Shaping an antibody Fv against the ribosomal silencing factor RsfS

Our starting design is an antibody Fv that sits across the strands, a loop and a helical stretch of the bacterial ribosomal silencing factor RsfS. None of these binders has been made or tested; structures and outcomes alike are computed.

The target sequence: MNSTDLAHRISDIIFTKKGFNVLAIDLRNLVSFTDYFVICSADSDTQVKAIADQVDKVLSDEGIKCWHKEGLRALSWVLLDYVDVVVHIFKKESRDFYNLEKLWGDAPSEKMKDPLEKTAVKAK

The starting design: VH: QVQLQQWGAGLLKPSETLSLTCAVYGGSFSNYLWSWIRQPPGKGLEWIGEINDKGGTIYNPSLKSRVTMSVDTSKNQFSLKVSSVTAADTAVYFCARGDGWTLNIDVWGKGTTVTVSS VL: QSVLTQPPSASGTPGQRVSISCSGSSSKFEEHYVWWYQQLPGTAPKLLIFYNNKRPSGVPDRFSGSKSGTSASLAISGLRSEDEADYYCAAHDLDSLEWVFGTGTKVTVL

Modelled complex:
Amino acid sequence: MNSTDLAHRISDIIFTKKGFNVLAIDLRNLVSFTDYFVICSADSDTQVKAIADQVDKVLSDEGIKCWHKEGLRALSWVLLDYVDVVVHIFKKESRDFYNLEKLWGDAPSEKMKDPLEKTAVKAK
Amino acid sequence: QVQLQQWGAGLLKPSETLSLTCAVYGGSFSNYLWSWIRQPPGKGLEWIGEINDKGGTIYNPSLKSRVTMSVDTSKNQFSLKVSSVTAADTAVYFCARGDGWTLNIDVWGKGTTVTVSS
Amino acid sequence: QSVLTQPPSASGTPGQRVSISCSGSSSKFEEHYVWWYQQLPGTAPKLLIFYNNKRPSGVPDRFSGSKSGTSASLAISGLRSEDEADYYCAAHDLDSLEWVFGTGTKVTVL
Repeated sequence: MNSTDLAHRISDIIFTKKGFNVLAIDLRNLVSFTDYFVICSADSDTQVKAIADQVDKVLSDEGIKCWHKEGLRALSWVLLDYVDVVVHIFKKESRDFYNLEKLWGDAPSEKMKDPLEKTAVKAK
Repeated sequence: QVQLQQWGAGLLKPSETLSLTCAVYGGSFSNYLWSWIRQPPGKGLEWIGEINDKGGTIYNPSLKSRVTMSVDTSKNQFSLKVSSVTAADTAVYFCARGDGWTLNIDVWGKGTTVTVSS
Repeated sequence: QSVLTQPPSASGTPGQRVSISCSGSSSKFEEHYVWWYQQLPGTAPKLLIFYNNKRPSGVPDRFSGSKSGTSASLAISGLRSEDEADYYCAAHDLDSLEWVFGTGTKVTVL
């Protein structure tokens, strides 16, 4: 599985736990330490944990091991490092503080959509 | 080439308020975190806190009761105040830029020496 | 609050390899990425290493970092006289959102 496929796979998993504002940021031409950030928001520390646990469990079951985990005590910002993809799971207040959405002007980025909602266009 | 220029009063008496300002040149003020870090003479580095371009702050808990940081986005500046100073606040004070993506503190000012008389 | 402990000094002759350790006082250090900074005499710190072993653009590959559980290390291979400086490890805690710097190591080139 290449880093692009992994980033999209992680995004799909995040949506199964109702993560929102999911963003895949392509860093392959900007930095050497990873290929993608996948960033999402959650409304509560319980939801942050649910997203983190699901990403870890699903990818582990697929033979993809998390290399580094951090932030699992306070659950305001959880980082899951899969080497080629680094996952950032934020309570939305912490995401607002770090202002990550303004950083994507210099990197190609993709606002991800829930696969189930792609067929339900009139949710508004 | 981002550059940080810092200034403020370098000699204080006990109980006074330390006030320092840092100006950002040659780069964007937005989309970064702005930090103050200090270094007592002959000692290591101590992180004081950080502020975003909207004025949100995170402070070192050991200093939080005495520290206030602020931003002036119209001037691309951020500032530090430390109230009720003592000799323990004698240090070189650095302003620095933090990358919100990596957290790297990657650009530093040249430092301002602050001495609190005994 | 965590303390990051470093040896107070290290030395070598030009061309040698010098290593500097960094250890945390709590088990949380095992969960942290480590940064390394170089501070040349009379100057501000400069970032050498982030995320345990990554180099920013412009840092020579003779500087390398590693981390194993409770201990991190900075190595300087091919030691040069301009490497005489203070070196600090640092960590950022995603739970407390705080930075902590190590006690510092003075590297002397003999």

Binder residues are marked HC for the heavy chain or LC for the light chain, and unmarked residues belong to the target. Numbering runs sequentially along each chain.

At the outset, HC Trp101 in CDR-H3 rests among hydrophobic target residues, including Phe37, Leu103 and Trp104, while HC Leu33, HC Asn52 and HC Ile58 gather around Phe97. The light chain covers Phe33 and lays LC Leu94 against Trp77 and Leu79. Its polar contacts include a salt bridge from LC Glu31 to Arg73 and hydrogen bonds from LC Asp95 to the backbone of the same target loop.

Is the mutant with HC leucine 103 to methionine and LC leucine 97 to phenylalanine an upgrade or a downgrade? Neither; it is a predicted sideways move. In CDR-H3, methionine leans on Trp77 just as leucine does. In CDR-L3, the phenylalanine meets Ser76, Trp77 and Tyr98, a patch the leucine hardly reaches, yet the added contact brings no net benefit. The starting design remains the template, the best design so far, on which edits are made.

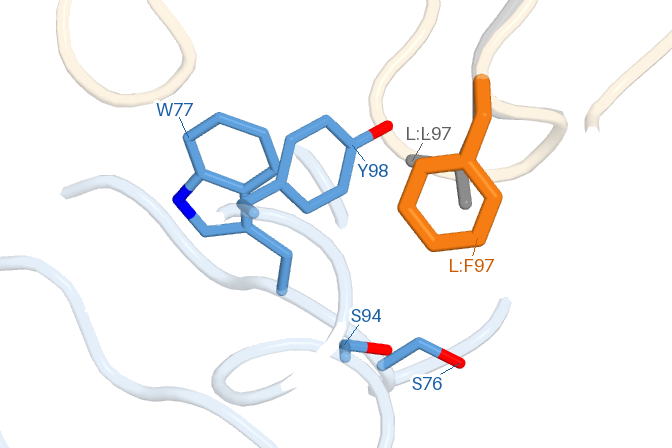
LC leucine 97 to phenylalanine, with the old side chain in gray, the new one in orange, and target Ser76, Trp77, Ser94 and Tyr98 in blue. In every panel, a dashed line is a polar contact in that particular model; the discussion ignores those that don't recur across predictions.

Does the Fv bind better with LC histidine 32 to phenylalanine and LC leucine 97 to glutamate? Yes, it is predicted to. The glutamate forms a hydrogen bond with Tyr98, whose hydroxyl suits a carboxylate partner. At LC position 32, in CDR-L1, either ring only grazes His68 and Glu70. The new bond is a plausible explanation, though the two edits cannot be judged separately. Both enter the template.

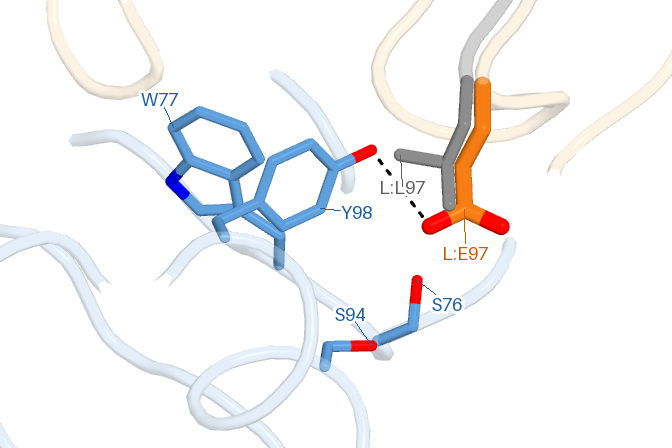
LC leucine 97 to glutamate, with target Ser76, Trp77, Ser94 and Tyr98.

Is the binder improved by HC glutamate 50 to aspartate and LC phenylalanine 50 to tyrosine? It appears not; predicted binding hardly changes, and we keep the template. The shorter acid in CDR-H2 no longer reaches Phe97, and the tyrosine, a framework residue, only brushes Phe33, where phenylalanine makes steady contact. Both contacts therefore seem to be modest contributors.

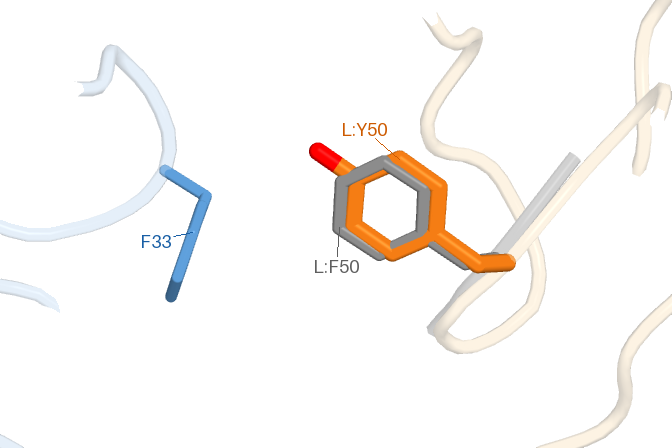
LC phenylalanine 50 to tyrosine, with target Phe33.

Should we consider LC tyrosine 33 to threonine with LC tyrosine 51 to asparagine a downgrade from the template? Yes, a predicted downgrade. LC Tyr33 in CDR-L1 lies against His68 and Leu79 and hydrogen bonds to Asp81. Threonine trades all this for hydrogen bonds to Glu70, while LC Leu94 loses its backbone bond to that residue. In CDR-L2, asparagine gives up most of the contact with Phe33. The new polar bonds apparently cannot repay the loss of two rings.

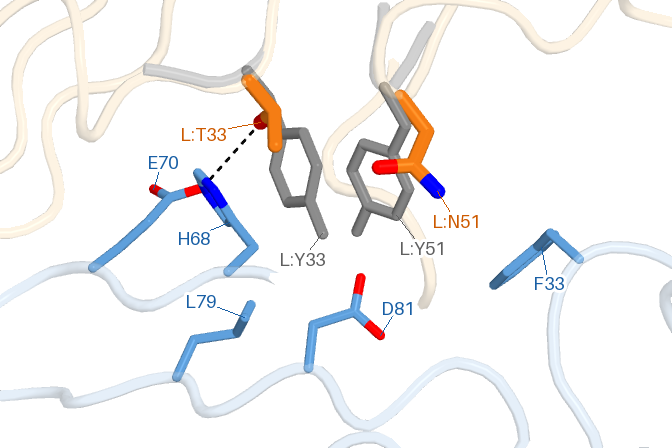
LC tyrosine 33 to threonine and LC tyrosine 51 to asparagine, with target Phe33, His68, Glu70, Leu79 and Asp81.

Would LC lysine 28 to asparagine and LC histidine 92 to leucine compromise the hold on the target? Yes, the modelled hold is far weaker. Asparagine in CDR-L1 stays against Arg73 and removes a positive charge from beside it, which ought to help. Leucine in CDR-L3 swaps a glancing contact with Tyr98 for one with Trp77, and LC Glu97 even gains hydrogen bonds to Ser76 and Ser94. These contacts do not explain so large a loss.

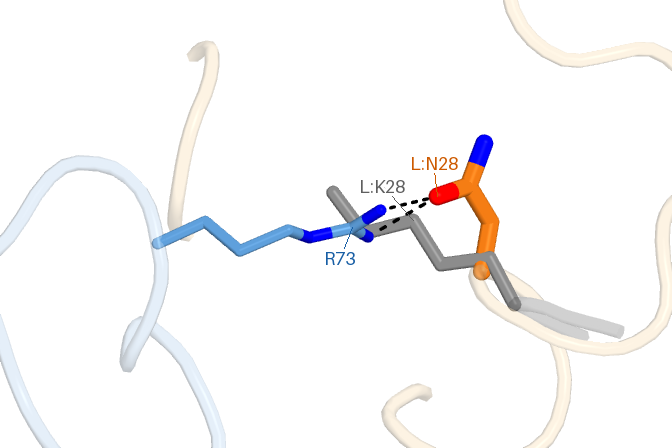
LC lysine 28 to asparagine, with target Arg73.

Is LC glutamate 31 to tryptophan with LC aspartate 95 to glutamine an upgrade or a downgrade? A large predicted downgrade. In the template, both acids form salt bridges with Arg73 and hydrogen bond to the target, LC Glu31 at His68 and LC Asp95 at the backbone of Arg73 and Ala74. The mutant cannot be placed reliably, so its contacts are unknown. Taking both charged partners from Arg73 is a possible cause.

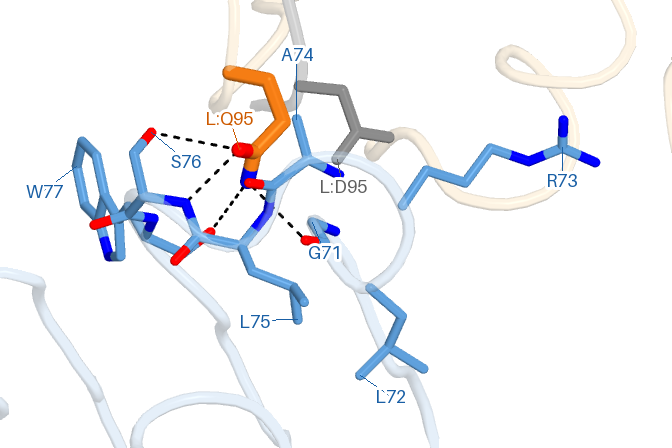
LC aspartate 95 to glutamine, with the target stretch from Gly71 to Trp77.

Does the Fv bind better with HC leucine 103 to serine and LC tyrosine 51 to leucine? Yes, computed binding is better. LC Leu51 keeps the contact with Phe33. HC Leu103 lies on Trp77, whereas the serine meets the target's Leu103. Meanwhile HC Trp101 leaves Leu103 and Trp104 for Trp77, Leu79 and Val86 on the strands. A smaller neighbor may give the indole room to settle on this hydrophobic surface, although neither edit is tested alone. Both join the template.

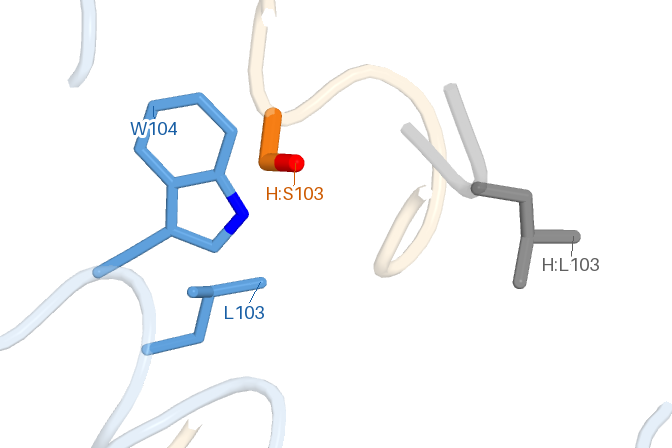
HC leucine 103 to serine, with the old binder laid onto the new pose, beside target Leu103 and Trp104.

Is this new template improved by HC asparagine 31 to phenylalanine and LC aspartate 95 to glutamine? It appears not; predicted binding worsens sharply. Phenylalanine in CDR-H1 still touches Lys102 but cannot make the asparagine's hydrogen bond to Asn99. Glutamine stays beside Arg73 and Ala74 but loses the bonds to their backbone, which probably favors a short carboxylate. Either loss could matter.

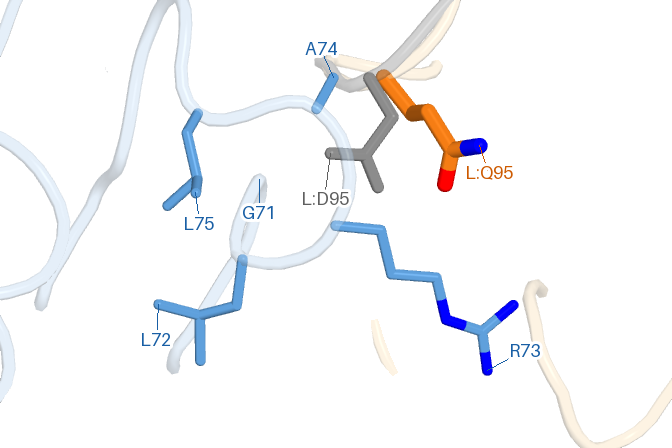
LC aspartate 95 to glutamine, with the target loop from Gly71 to Leu75.

Should the mutant with HC asparagine 104 to proline and LC histidine 92 to leucine count as a downgrade? Yes, by prediction it should. The leucine lies on Trp77 where histidine lies on Tyr98, and LC Glu97 shifts its hydrogen bond from Tyr98 to Ser94. Neither residue at HC position 104 keeps contact with the target, though proline could constrain CDR-H3. Both mutants carrying LC Leu92 fare poorly, which casts suspicion on it without isolating it.

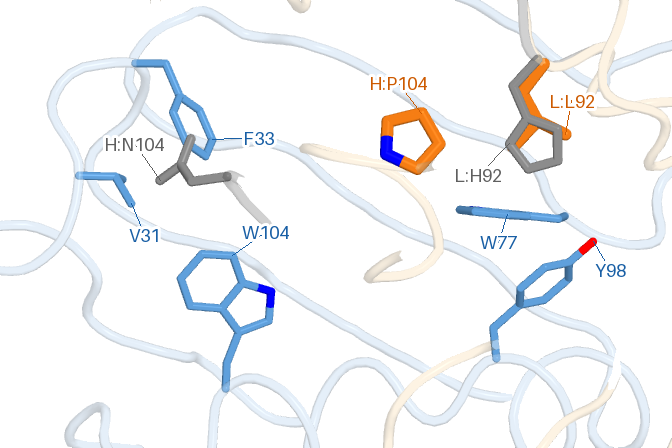
LC histidine 92 to leucine and HC asparagine 104 to proline, with target Val31, Phe33, Trp77, Tyr98 and Trp104.

Would HC serine 103 to methionine and LC glutamate 97 to valine loosen the binder's hold? Yes, that is the expected result. Methionine loses the serine's contact with the target's Leu103 and finds no lasting replacement. Valine has no polar group to bond with Tyr98, and only skims it and Ser76. This fits a preference for a small residue at the first site and a hydrogen bond acceptor at the second.

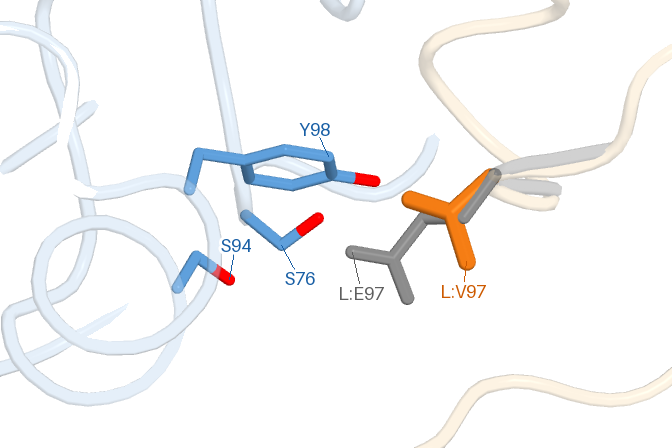
LC glutamate 97 to valine, with target Ser76, Ser94 and Tyr98.

For binding, is LC phenylalanine 50 to tyrosine with LC leucine 94 to valine a step up or down? A predicted step down. The tyrosine preserves contact with Phe33. Valine in CDR-L3 keeps Glu70 and Trp77 but falls short of Leu79, and LC His92 parts from Tyr98. The shorter side chain may leave the strands less well covered, and a new salt bridge from HC Asp53 to Lys102 does not rescue the mutant.

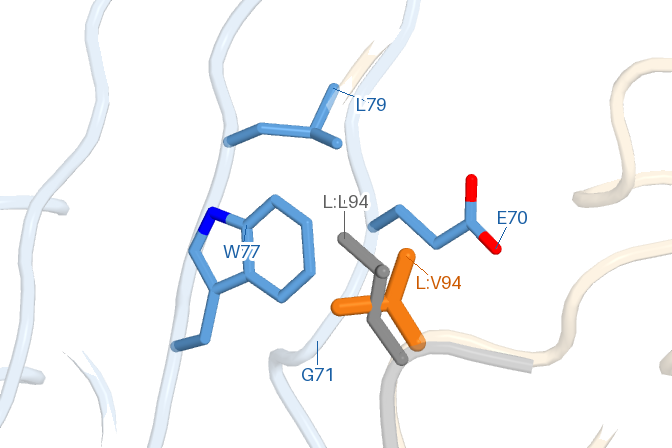
LC leucine 94 to valine, with target Glu70, Gly71, Trp77 and Leu79.

Does the Fv bind better with HC aspartate 106 to glutamate and LC glutamate 31 to aspartate? No, predicted binding is about the same, so the template stands. Neither acid at HC position 106 in CDR-H3 engages the target steadily. LC Asp31 retains both the salt bridge to Arg73 and the backbone hydrogen bond to His68, suggesting that charge matters more than length here.

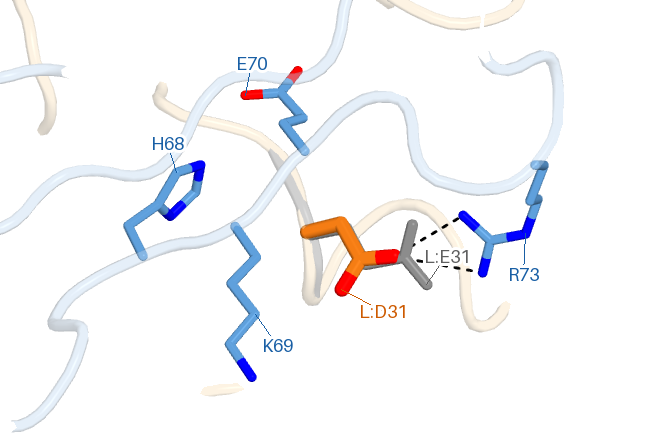
LC glutamate 31 to aspartate, with target His68, Lys69, Glu70 and Arg73.

Is the binder improved by HC tryptophan 101 to leucine and LC lysine 28 to aspartate? Apparently not; computed binding worsens. The aspartate turns a pairing of like charges at Arg73 into a salt bridge. Leucine, however, reaches only Phe33, Phe37 and Trp104, giving up the tryptophan's contacts with Trp77, Leu79, Val86, His88 and Leu100. That lost packing probably outweighs the better charge match.

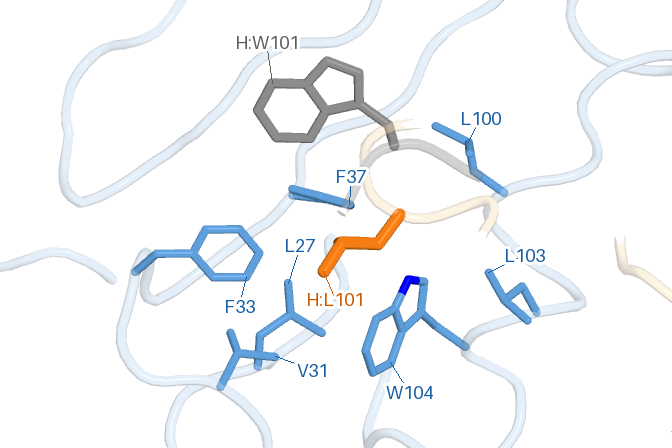
HC tryptophan 101 to leucine, with target residues including Phe33, Phe37, Leu100 and Trp104.

Should we regard HC glycine 100 to valine with LC glutamate 97 to phenylalanine as a downgrade? Yes, and the predicted drop is large. Phenylalanine exchanges the hydrogen bond to Tyr98 for packing against Ser76, Trp77 and Tyr98. Valine in CDR-H3 makes fuller contact with the target's Leu103 than glycine does, but neighboring HC Trp101 comes away from Trp77 and Leu79. The loop may need glycine's small size or flexibility to seat the indole, and the lost bond may add to the cost.

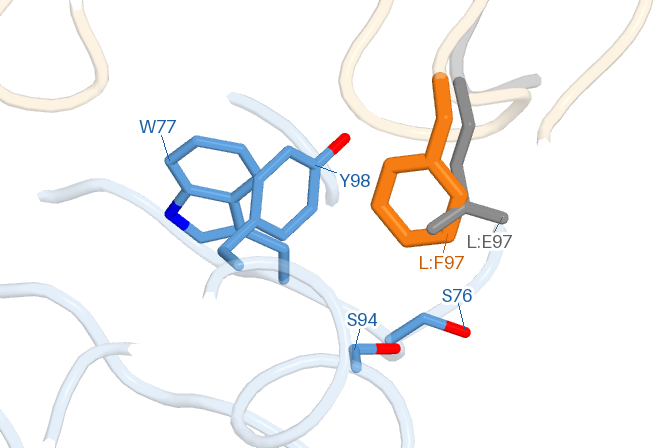
LC glutamate 97 to phenylalanine, with target Ser76, Trp77, Ser94 and Tyr98.

Would HC glutamate 50 to tryptophan and HC tryptophan 101 to valine compromise the hold? Yes, it is predicted to weaken. The new tryptophan simply takes over the glutamate's contact with Phe97. Valine touches Phe37, Leu100, Leu103 and Trp104 but loses Phe33 and most of the strand surface. As with leucine, a smaller side chain seems unable to span this site.

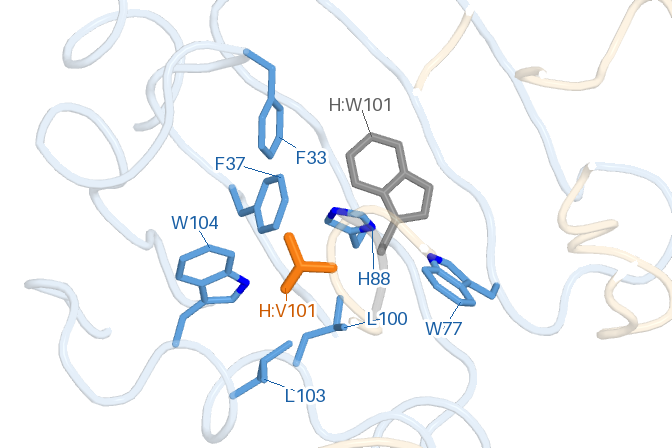
HC tryptophan 101 to valine, with target residues including Phe33, Phe37, Trp77, His88 and Leu100.

Is HC asparagine 52 to leucine with LC glutamate 31 to arginine an upgrade or a downgrade? A steep predicted downgrade. No trustworthy pose emerges, so we can reason only from the old contacts. A leucine side chain in CDR-H2 cannot reproduce the hydrogen bond to the Phe97 backbone, and arginine would put a positive charge where Arg73 has an acidic partner.

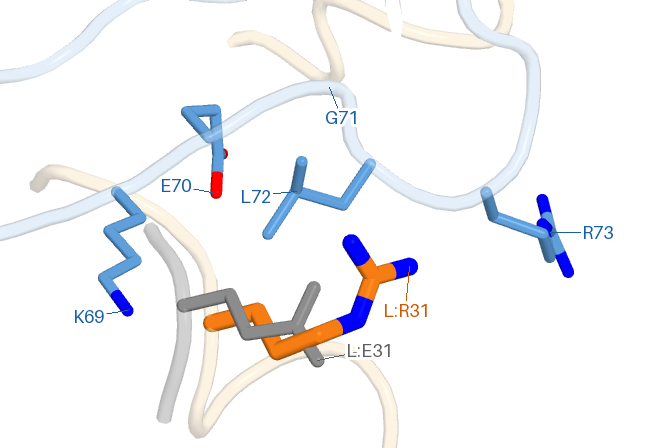
LC glutamate 31 to arginine, with the target stretch from Lys69 to Arg73.

The best design overall thus carries LC histidine 32 to phenylalanine, LC leucine 97 to glutamate, HC leucine 103 to serine and LC tyrosine 51 to leucine. It is predicted to bind far better than the start, and its interface is modelled with confidence.

Its sequence: VH: QVQLQQWGAGLLKPSETLSLTCAVYGGSFSNYLWSWIRQPPGKGLEWIGEINDKGGTIYNPSLKSRVTMSVDTSKNQFSLKVSSVTAADTAVYFCARGDGWTSNIDVWGKGTTVTVSS VL: QSVLTQPPSASGTPGQRVSISCSGSSSKFEEFYVWWYQQLPGTAPKLLIFLNNKRPSGVPDRFSGSKSGTSASLAISGLRSEDEADYYCAAHDLDSEEWVFGTGTKVTVL

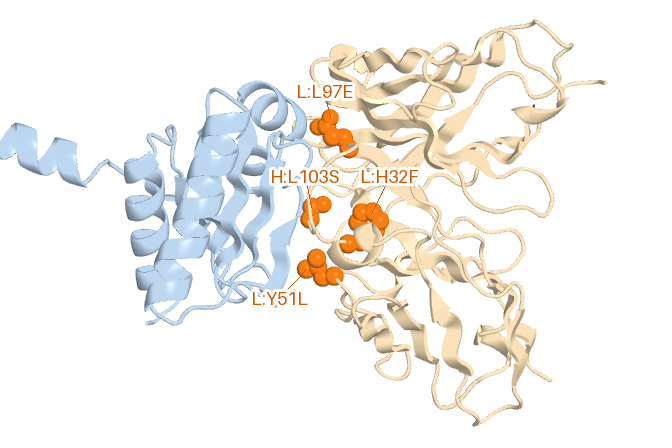
The whole final complex, with the target in pale blue, the binder in pale orange and the side chains that differ from the start as orange spheres.

What, then, does RsfS want from a binder? Because the edits come in pairs, each preference is an inference. At the hydrophobic center, the predictions favor a large aromatic at HC 101, with small residues at HC 100 and HC 103. They also favor leucine's reach at LC 94, tyrosine at LC 33 to meet His68 and Asp81, and a hydrophobic side chain at LC 51 against Phe33.

Around that center, they favor polar partners: an acid of either length at LC 31 for Arg73, aspartate at LC 95 for the loop backbone, glutamate at LC 97 and histidine at LC 92 beside Tyr98, and asparagines at HC 31 and HC 52 for Asn99 and the Phe97 backbone. They argue against shrinking the central tryptophan, stripping Arg73 of its acidic partners, or exchanging those hydrogen bonds for hydrophobic bulk.